# Side-chain swaps in a minibinder against a YqcC-like protein

The target was a YqcC-like domain-containing protein from Gammaproteobacteria: MADINQRALALMGQIEMEMRLHRLWADTAPSDQALASVEPFAVDTLSFEQWVQFIYLPKLKVMLTLGQAPSNVCVCPMAEESWRHHGERLNPLLDLVADLDELLSGKRVRE

The starting design was an 81-residue minibinder: QSNREVFVAVLRRKYRRLQRFIREKGISISEEDFVEAVRREWREEAEKGPGSLEAIFKSASMLSLDSLKKFLLELKAKGSQ

The predicted pose of the binder on its target:
Amino acid sequence: MADINQRALALMGQIEMEMRLHRLWADTAPSDQALASVEPFAVDTLSFEQWVQFIYLPKLKVMLTLGQAPSNVCVCPMAEESWRHHGERLNPLLDLVADLDELLSGKRVRE
Amino acid sequence: QSNREVFVAVLRRKYRRLQRFIREKGISISEEDFVEAVRREWREEAEKGPGSLEAIFKSASMLSLDSLKKFLLELKAKGSQ
């Protein structure tokens, strides 16, 4: 029962570690206005990596703490497109994002 | 590349990957009309509960092939292009 939550938290930590390794993890948060975006993926105010760091991971952690793991999550397509210019160097990070999507939705979404 | 451009590029890639489904279901929609229809639907979904945990993740699910297939069938049922 808590197995999914523990596995999700572990993947989130590994995603943070890979993002730090590849300089995708910022030291400074975006403005409060940017974080208050009502647009999906905060496409109007944040980069994709900012959305992951400051919106997705923090809110997913809250949901998991409340025992309310989301379903049908499909973030990997954004990650693949956003980070395509890095080539194969980010494949471990993309695999982790795909693993997290699969864990939460029950379906591998990486193409 | 802005996050908006990334989102649009993702939708265009999904459209190309859905061509067999679109053809098999007799759906008539261009790539540009598909992108615009999904963006409109996604914006409407986000407006129902902006900033909520449920809204953030429910809206993200729209990028799955299963969700996009369901969306395309809904468009066909409405008689939209």

Every structure and every effect on binding described here came from computational prediction, and none was measured.

## The site

The binder's first helix lay against target P77, M78 and E81, with its beginning near target V43, S47 and F48. Its second helix met the target loop from V38 to F41. Its third helix faced target Y56, K59 and M63, and the loop that followed reached target F41, C74 and M78.

Each step below was compared with the working design, meaning the best variant up to that point.

## Step 1: V10W

Binder V10, in the first helix, rested against target P77, M78 and E81 and was swapped for tryptophan. For this variant, predicted affinity fell sharply, and the starting design was kept.

W10 still touched target P77 and E81 but lost M78, and the binder shifted on the target. The indole was probably too large for the space that valine had filled.

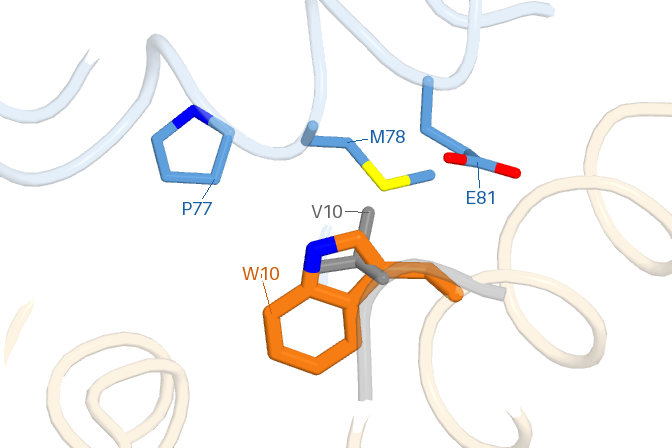
V10W beside target P77, M78 and E81, with the old side chain gray, the new one orange and target residues blue. Dashes in these pictures mark polar contacts in a single prediction; only those that persist from model to model count as bonds in the text.

## Step 2: V10Y and K14L

The same valine became tyrosine, while binder K14, one turn along and touching target P77, became leucine. The prediction was that these swaps would make binding much weaker, and neither was retained.

Like tryptophan, Y10 lost target M78, and L14 found no lasting partner. Crowding by a ring was again plausible, although the loss of the lysine may have contributed.

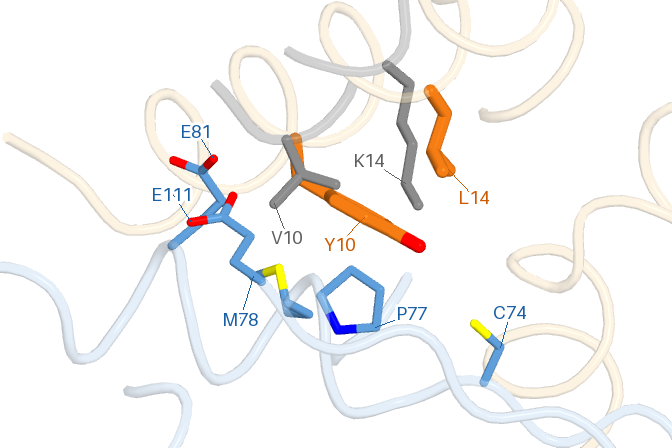
V10Y and K14L with target C74, P77, M78, E81 and E111.

## Step 3: V10D and D66N

Binder V10 next became aspartate, and D66, which formed a salt bridge from the fourth helix to target K107, became asparagine. With both applied, modelled binding went down steeply, so the starting design remained.

D10 lost target P77 and M78 and placed a negative charge beside E81, while N66 had no steady contact. Repulsion and lost nonpolar packing were likely causes, but their cost could not be separated from that of the missing salt bridge.

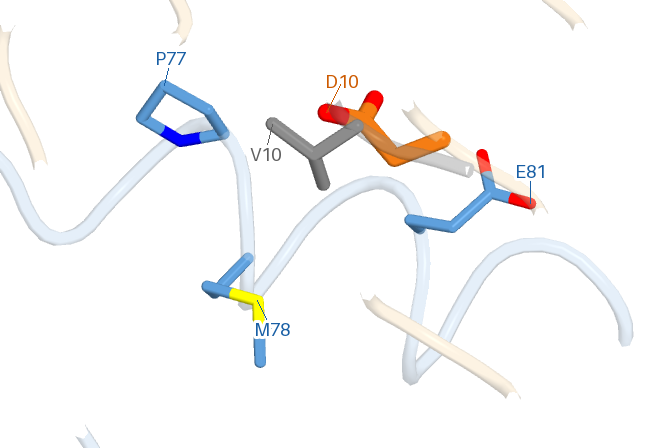
V10D with target P77, M78 and E81.

## Step 4: F7A and L65R

Binder F7, lying against target F41, V43 and M78 from the first helix, was cut back to alanine. L65, in the fourth helix and without a regular target partner, became arginine. Computed affinity stayed about level, and the pair was not adopted.

A7 kept only target M78, R65 stayed out of the interface, and binder R4 picked up target D44. The phenyl ring apparently mattered less than its contacts suggested.

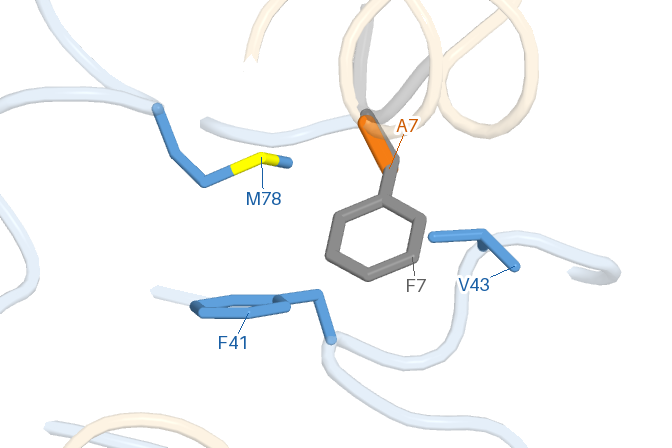
F7A with target F41, V43 and M78.

## Step 5: N3M and I56V

Binder N3, early in the first helix, hydrogen-bonded to the backbone of target F41 and L46 and touched V43, S47 and F48. It became methionine, while third-helix I56, against target K59, became valine. On this prediction, the pair made binding stronger, and both swaps entered the working design.

M3 gave up the hydrogen bonds, kept the other contacts and added target S82. V56 touched target I55 as well as K59, and binder G51 and S59 gained hydrogen bonds to the target. Either nonpolar packing near target F48 or a resettled third helix could have explained the gain.

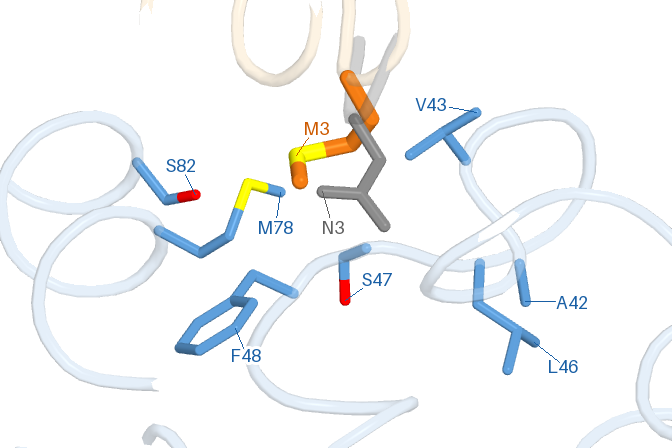
N3M among target V43, L46, S47, F48 and S82.

## Step 6: F57R

Binder F57, in the third helix, now lay against target M63 and P70 and was replaced by arginine. With this single swap, predicted binding went up, and R57 was carried forward.

Arginine kept the contact with target M63 and donated a hydrogen bond to the backbone of Q68. Neighbouring binder V56 traded target I55 for Y56 and M63. This spot seemed to suit a long side chain with a nonpolar stem and a charged tip.

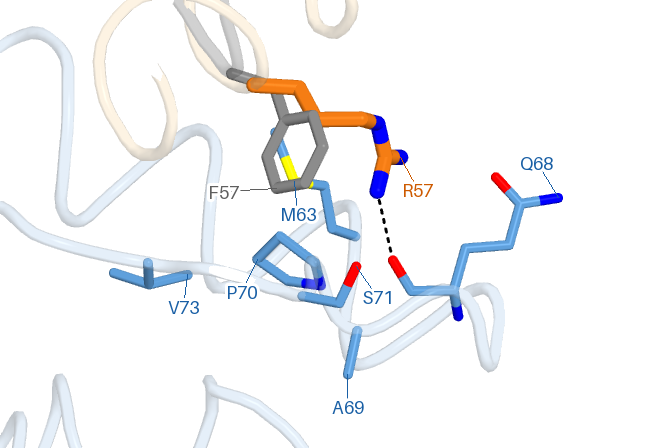
F57R near target M63, Q68, A69 and P70.

## Step 7: M3Y and V56R

Binder M3, on target V43, S47 and F48, became tyrosine, and V56, on target Y56, K59 and M63, became arginine. Expected affinity fell relative to the working design, and both swaps were dropped.

Y3 touched more of the target and hydrogen-bonded to the F41 backbone. R56 reached the backbone of target L35 but lost Y56 and M63. The added contacts may have been outweighed by a crowded ring, or by a charge placed beside target K59.

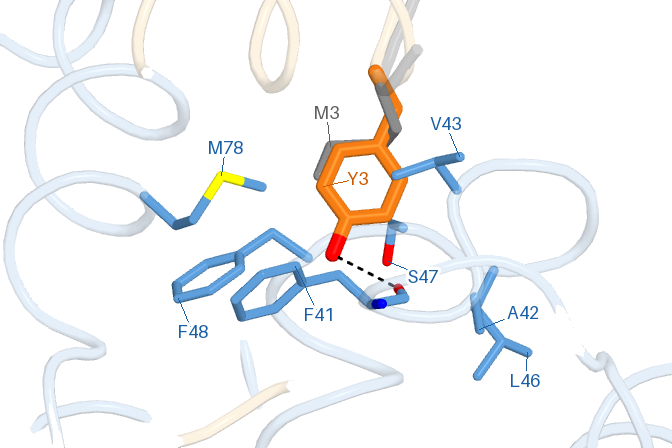
M3Y with target F41, V43, S47, F48 and M78.

## Step 8: R4K and L63E

Binder R4, touching target V43 and D44 from the first helix, became lysine. L63, in the loop after the third helix, sat against target F41, C74 and M78 and became glutamate. Together they were predicted to make binding far weaker and were set aside.

K4 kept the same partners, whereas E63 lost target C74 and remained against F41 and M78. The likelier cause was the carboxylate, since shedding water to enter a nonpolar patch is costly, but neither swap was tested alone.

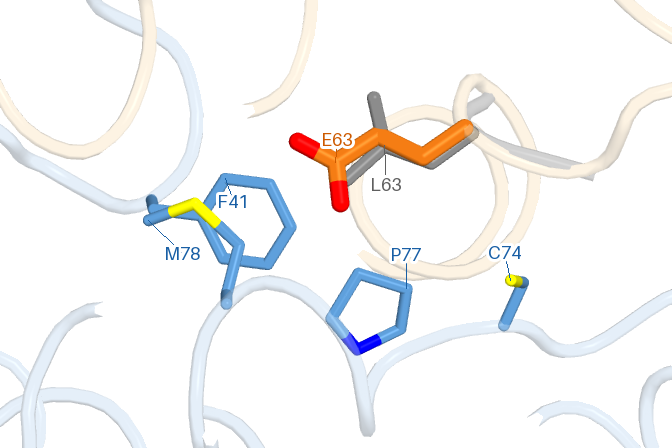
L63E with target F41, C74, P77 and M78.

## Step 9: F7D and L63R

Binder F7, then on target P40, F41 and M78, became aspartate, and L63, which shared the last two partners, became arginine. With these applied, computed binding dropped greatly, and the working design stood.

The binder could not be placed reliably, so no new contacts could be read. Two charged groups facing the same hydrophobic surface were a plausible cause.

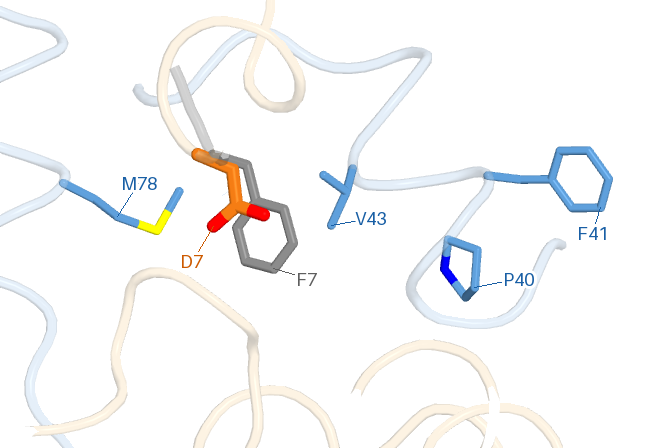
F7D with target P40, F41, V43 and M78.

## Step 10: S61T and D66L

Binder S61, in the third helix and against target N72, became threonine. D66, which at this stage only grazed the same residue, became leucine. For this variant, predicted affinity held roughly steady, and neither swap was kept.

T61 touched target N72 and V73, and L66 settled against N72. Extra packing on this loop seemed to offer little, and the acid at binder position 66 appeared dispensable.

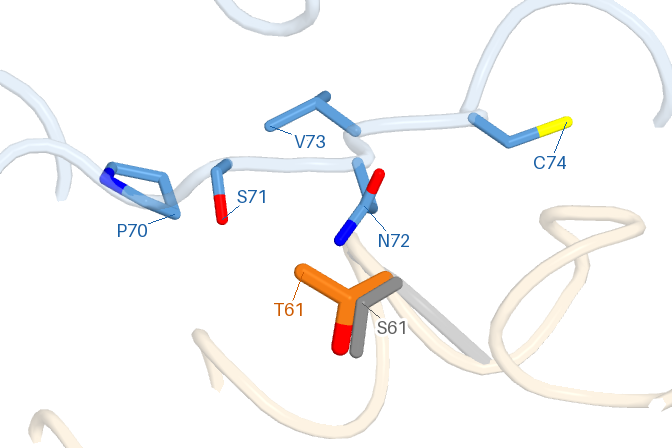
S61T beside the target loop from P70 to C74.

## Step 11: L53P and S59Q

Two third-helix residues changed: binder L53, on target K59, V62 and M63, became proline, and binder S59, on target F41, became glutamine. On this prediction, binding was little different, so the working design was unchanged.

P53 kept only target K59. Binder Q59 hydrogen-bonded to target W51 and to the F41 backbone. A gain from glutamine may have offset a loss from proline, or both may have been nearly neutral.

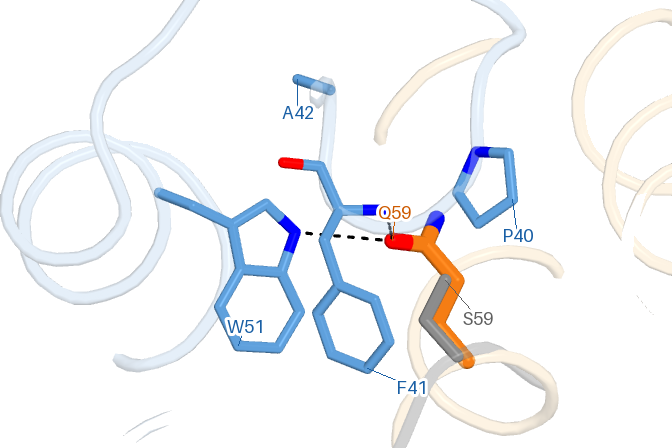
S59Q with target P40, F41, A42 and W51.

## Step 12: F7H and R57M

Binder F7, on target P40, F41 and M78, became histidine. R57, which touched target M63 and bonded to the Q68 backbone, became methionine. When both were applied, modelled binding went down, and the pair was discarded.

H7 kept the same neighbours, while M57 lay on target M63 and P70 without the hydrogen bond. The cost could have come from a more polar ring on a nonpolar surface, from losing the charged tip at position 57, or from both.

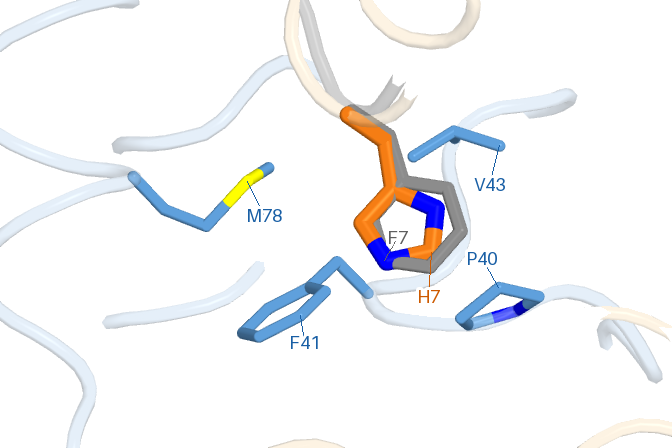
F7H with target P40, F41, V43 and M78.

## Step 13: W42L and S59Q

Binder W42, in the second helix, spanned target V38, E39 and P40 and became leucine. Binder S59, on target F41, again became glutamine. Predicted affinity rose, and both swaps joined the working design.

L42 touched only target P40, while binder R39 and R43 gained packing on target P40 and V38, respectively. Q59 again bonded to target W51 and the F41 backbone. Glutamine's reach may have helped, as may the room left by tryptophan, but neither effect was isolated.

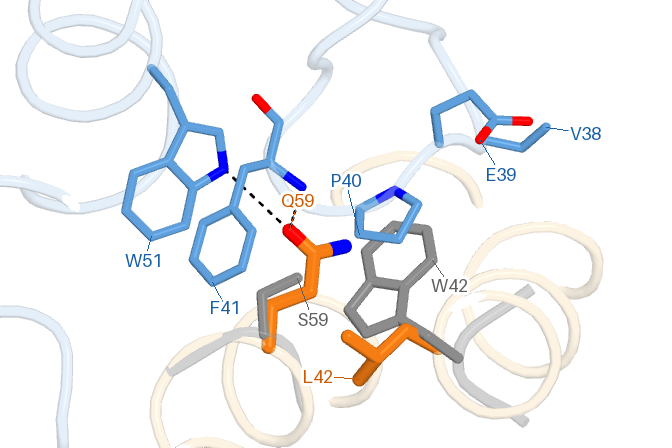
W42L and S59Q with target V38, E39, P40, F41 and W51.

## Step 14: M3V and A9K

In the binder's first helix, M3, on target V43, S47 and F48, became valine, and A9, on target E81, became lysine. The swaps were computed to leave binding much as it was, and they were not carried forward.

V3 lost target F48, while K9 formed a salt bridge with E81. The changes may have cancelled, although a surface salt bridge often adds little because water competes for both charges.

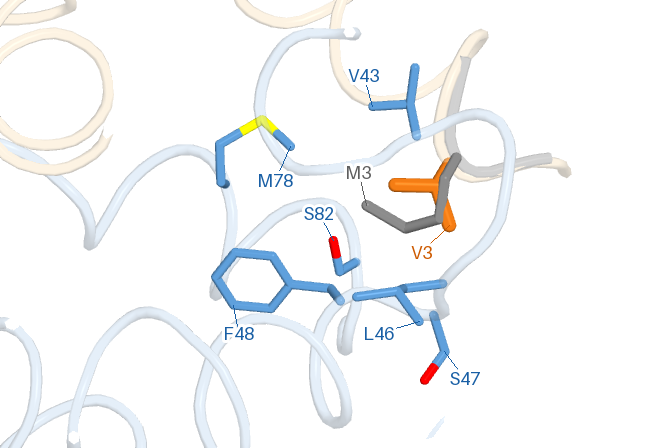
M3V with target V43, S47, F48 and S82.

## Step 15: S64L

Binder S64, in the loop before the fourth helix, touched target N72 and was swapped for leucine. Expected binding stayed essentially flat, so serine remained.

L64 added target C74, while binder A60 lost its contact with target Y56. The larger side chain seemed to redistribute packing without improving it.

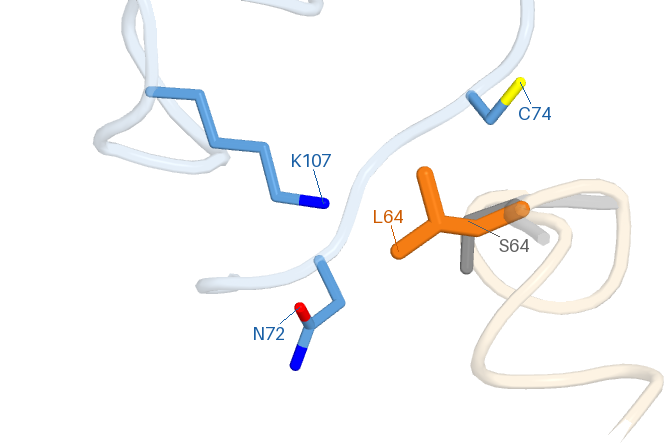
S64L with target N72, C74 and K107.

## Step 16: R43L and S64Y

Binder R43, in the second helix, touched target V38 and formed a salt bridge with E39. It became leucine, and S64, on target N72, became tyrosine. For this variant, modelled affinity was about level, and neither swap was taken up.

L43 kept target V38 but lost the salt bridge, and Y64 spread over target N72, C74, K107 and V109. The wider contact brought no evident benefit, unless it compensated for the lost charge pair.

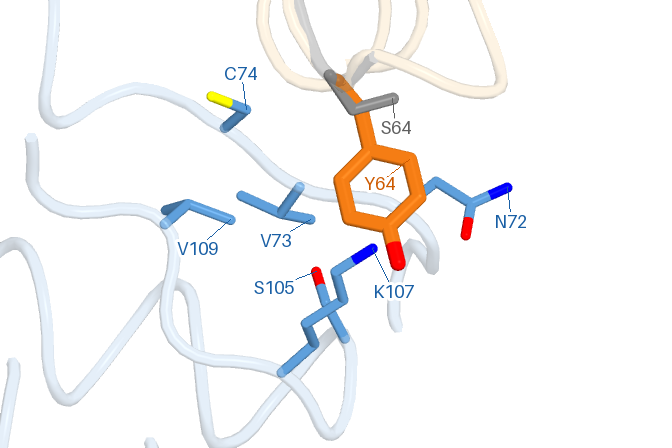
S64Y with target N72, C74, K107 and V109.

## Step 17: Q1M and R57K

The binder's N-terminal Q1, hydrogen-bonded to target E81, became methionine. R57, on target M63 and bonded to the Q68 backbone, became lysine. The prediction showed no real difference in binding, and the working design was retained.

M1 only brushed target E81. K57 lay on target M63 and P70 without the Q68 bond, while binder S61 and S64 gained hydrogen bonds to the target backbone. A long, positive side chain may therefore have mattered more at position 57 than that particular bond.

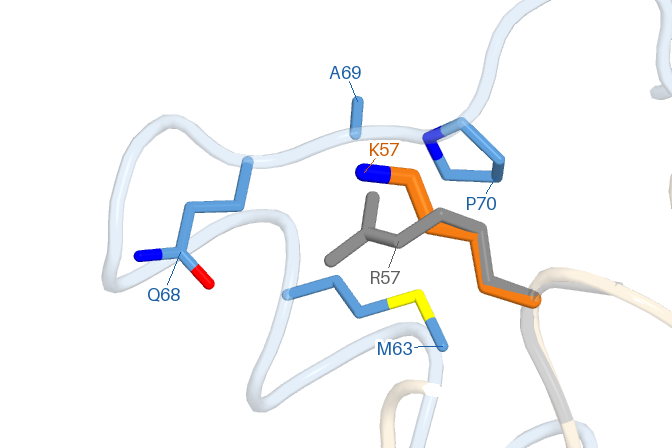
R57K with target M63, Q68, A69 and P70.

## The final design

The best design of the series came from step 13 and carried N3M, W42L, I56V, F57R and S59Q. Its predicted binding was far better than that of the start, and its interface was modelled with confidence.

Its sequence was: QSMREVFVAVLRRKYRRLQRFIREKGISISEEDFVEAVRRELREEAEKGPGSLEAVRKQASMLSLDSLKKFLLELKAKGSQ

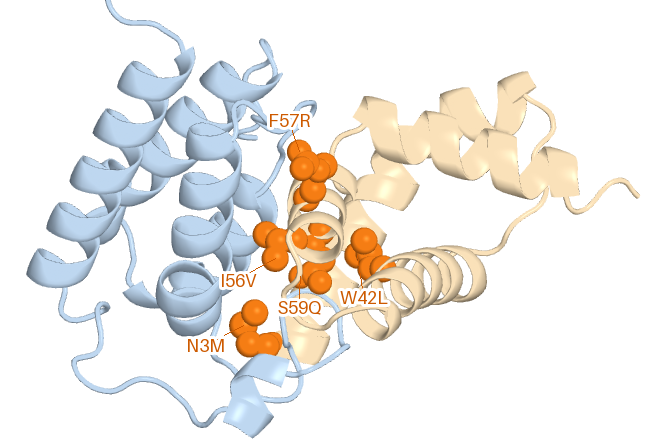
The whole final complex, with the target pale blue, the binder pale orange and side chains that differ from the start as orange spheres.

## What this target wanted from a binder

The predictions favored nonpolar side chains of modest size on the patch formed by target F41, C74, P77 and M78. Binder V10 and L63 appeared to carry this part of the interface, since every variant with a ring or an acid at 10, or a charge at 63, fared far worse, although only V10W was tested alone. Nearby position 7 tolerated alanine, whereas both pairs that made it polar lost ground.

Around that core, the predictions favored methionine at binder position 3 together with valine at 56, and leucine at 42 together with a glutamine at 59 that reached target W51 and the F41 backbone. Arginine at 57 was the only gain traced to a single swap, and lysine appeared to be an acceptable substitute.

Larger side chains at binder positions 61 and 64, or leucine at 66, brought no clear predicted benefit. The changes to avoid were bulk at position 10, charge against the hydrophobic patch, and the combination of tyrosine at 3 with arginine at 56.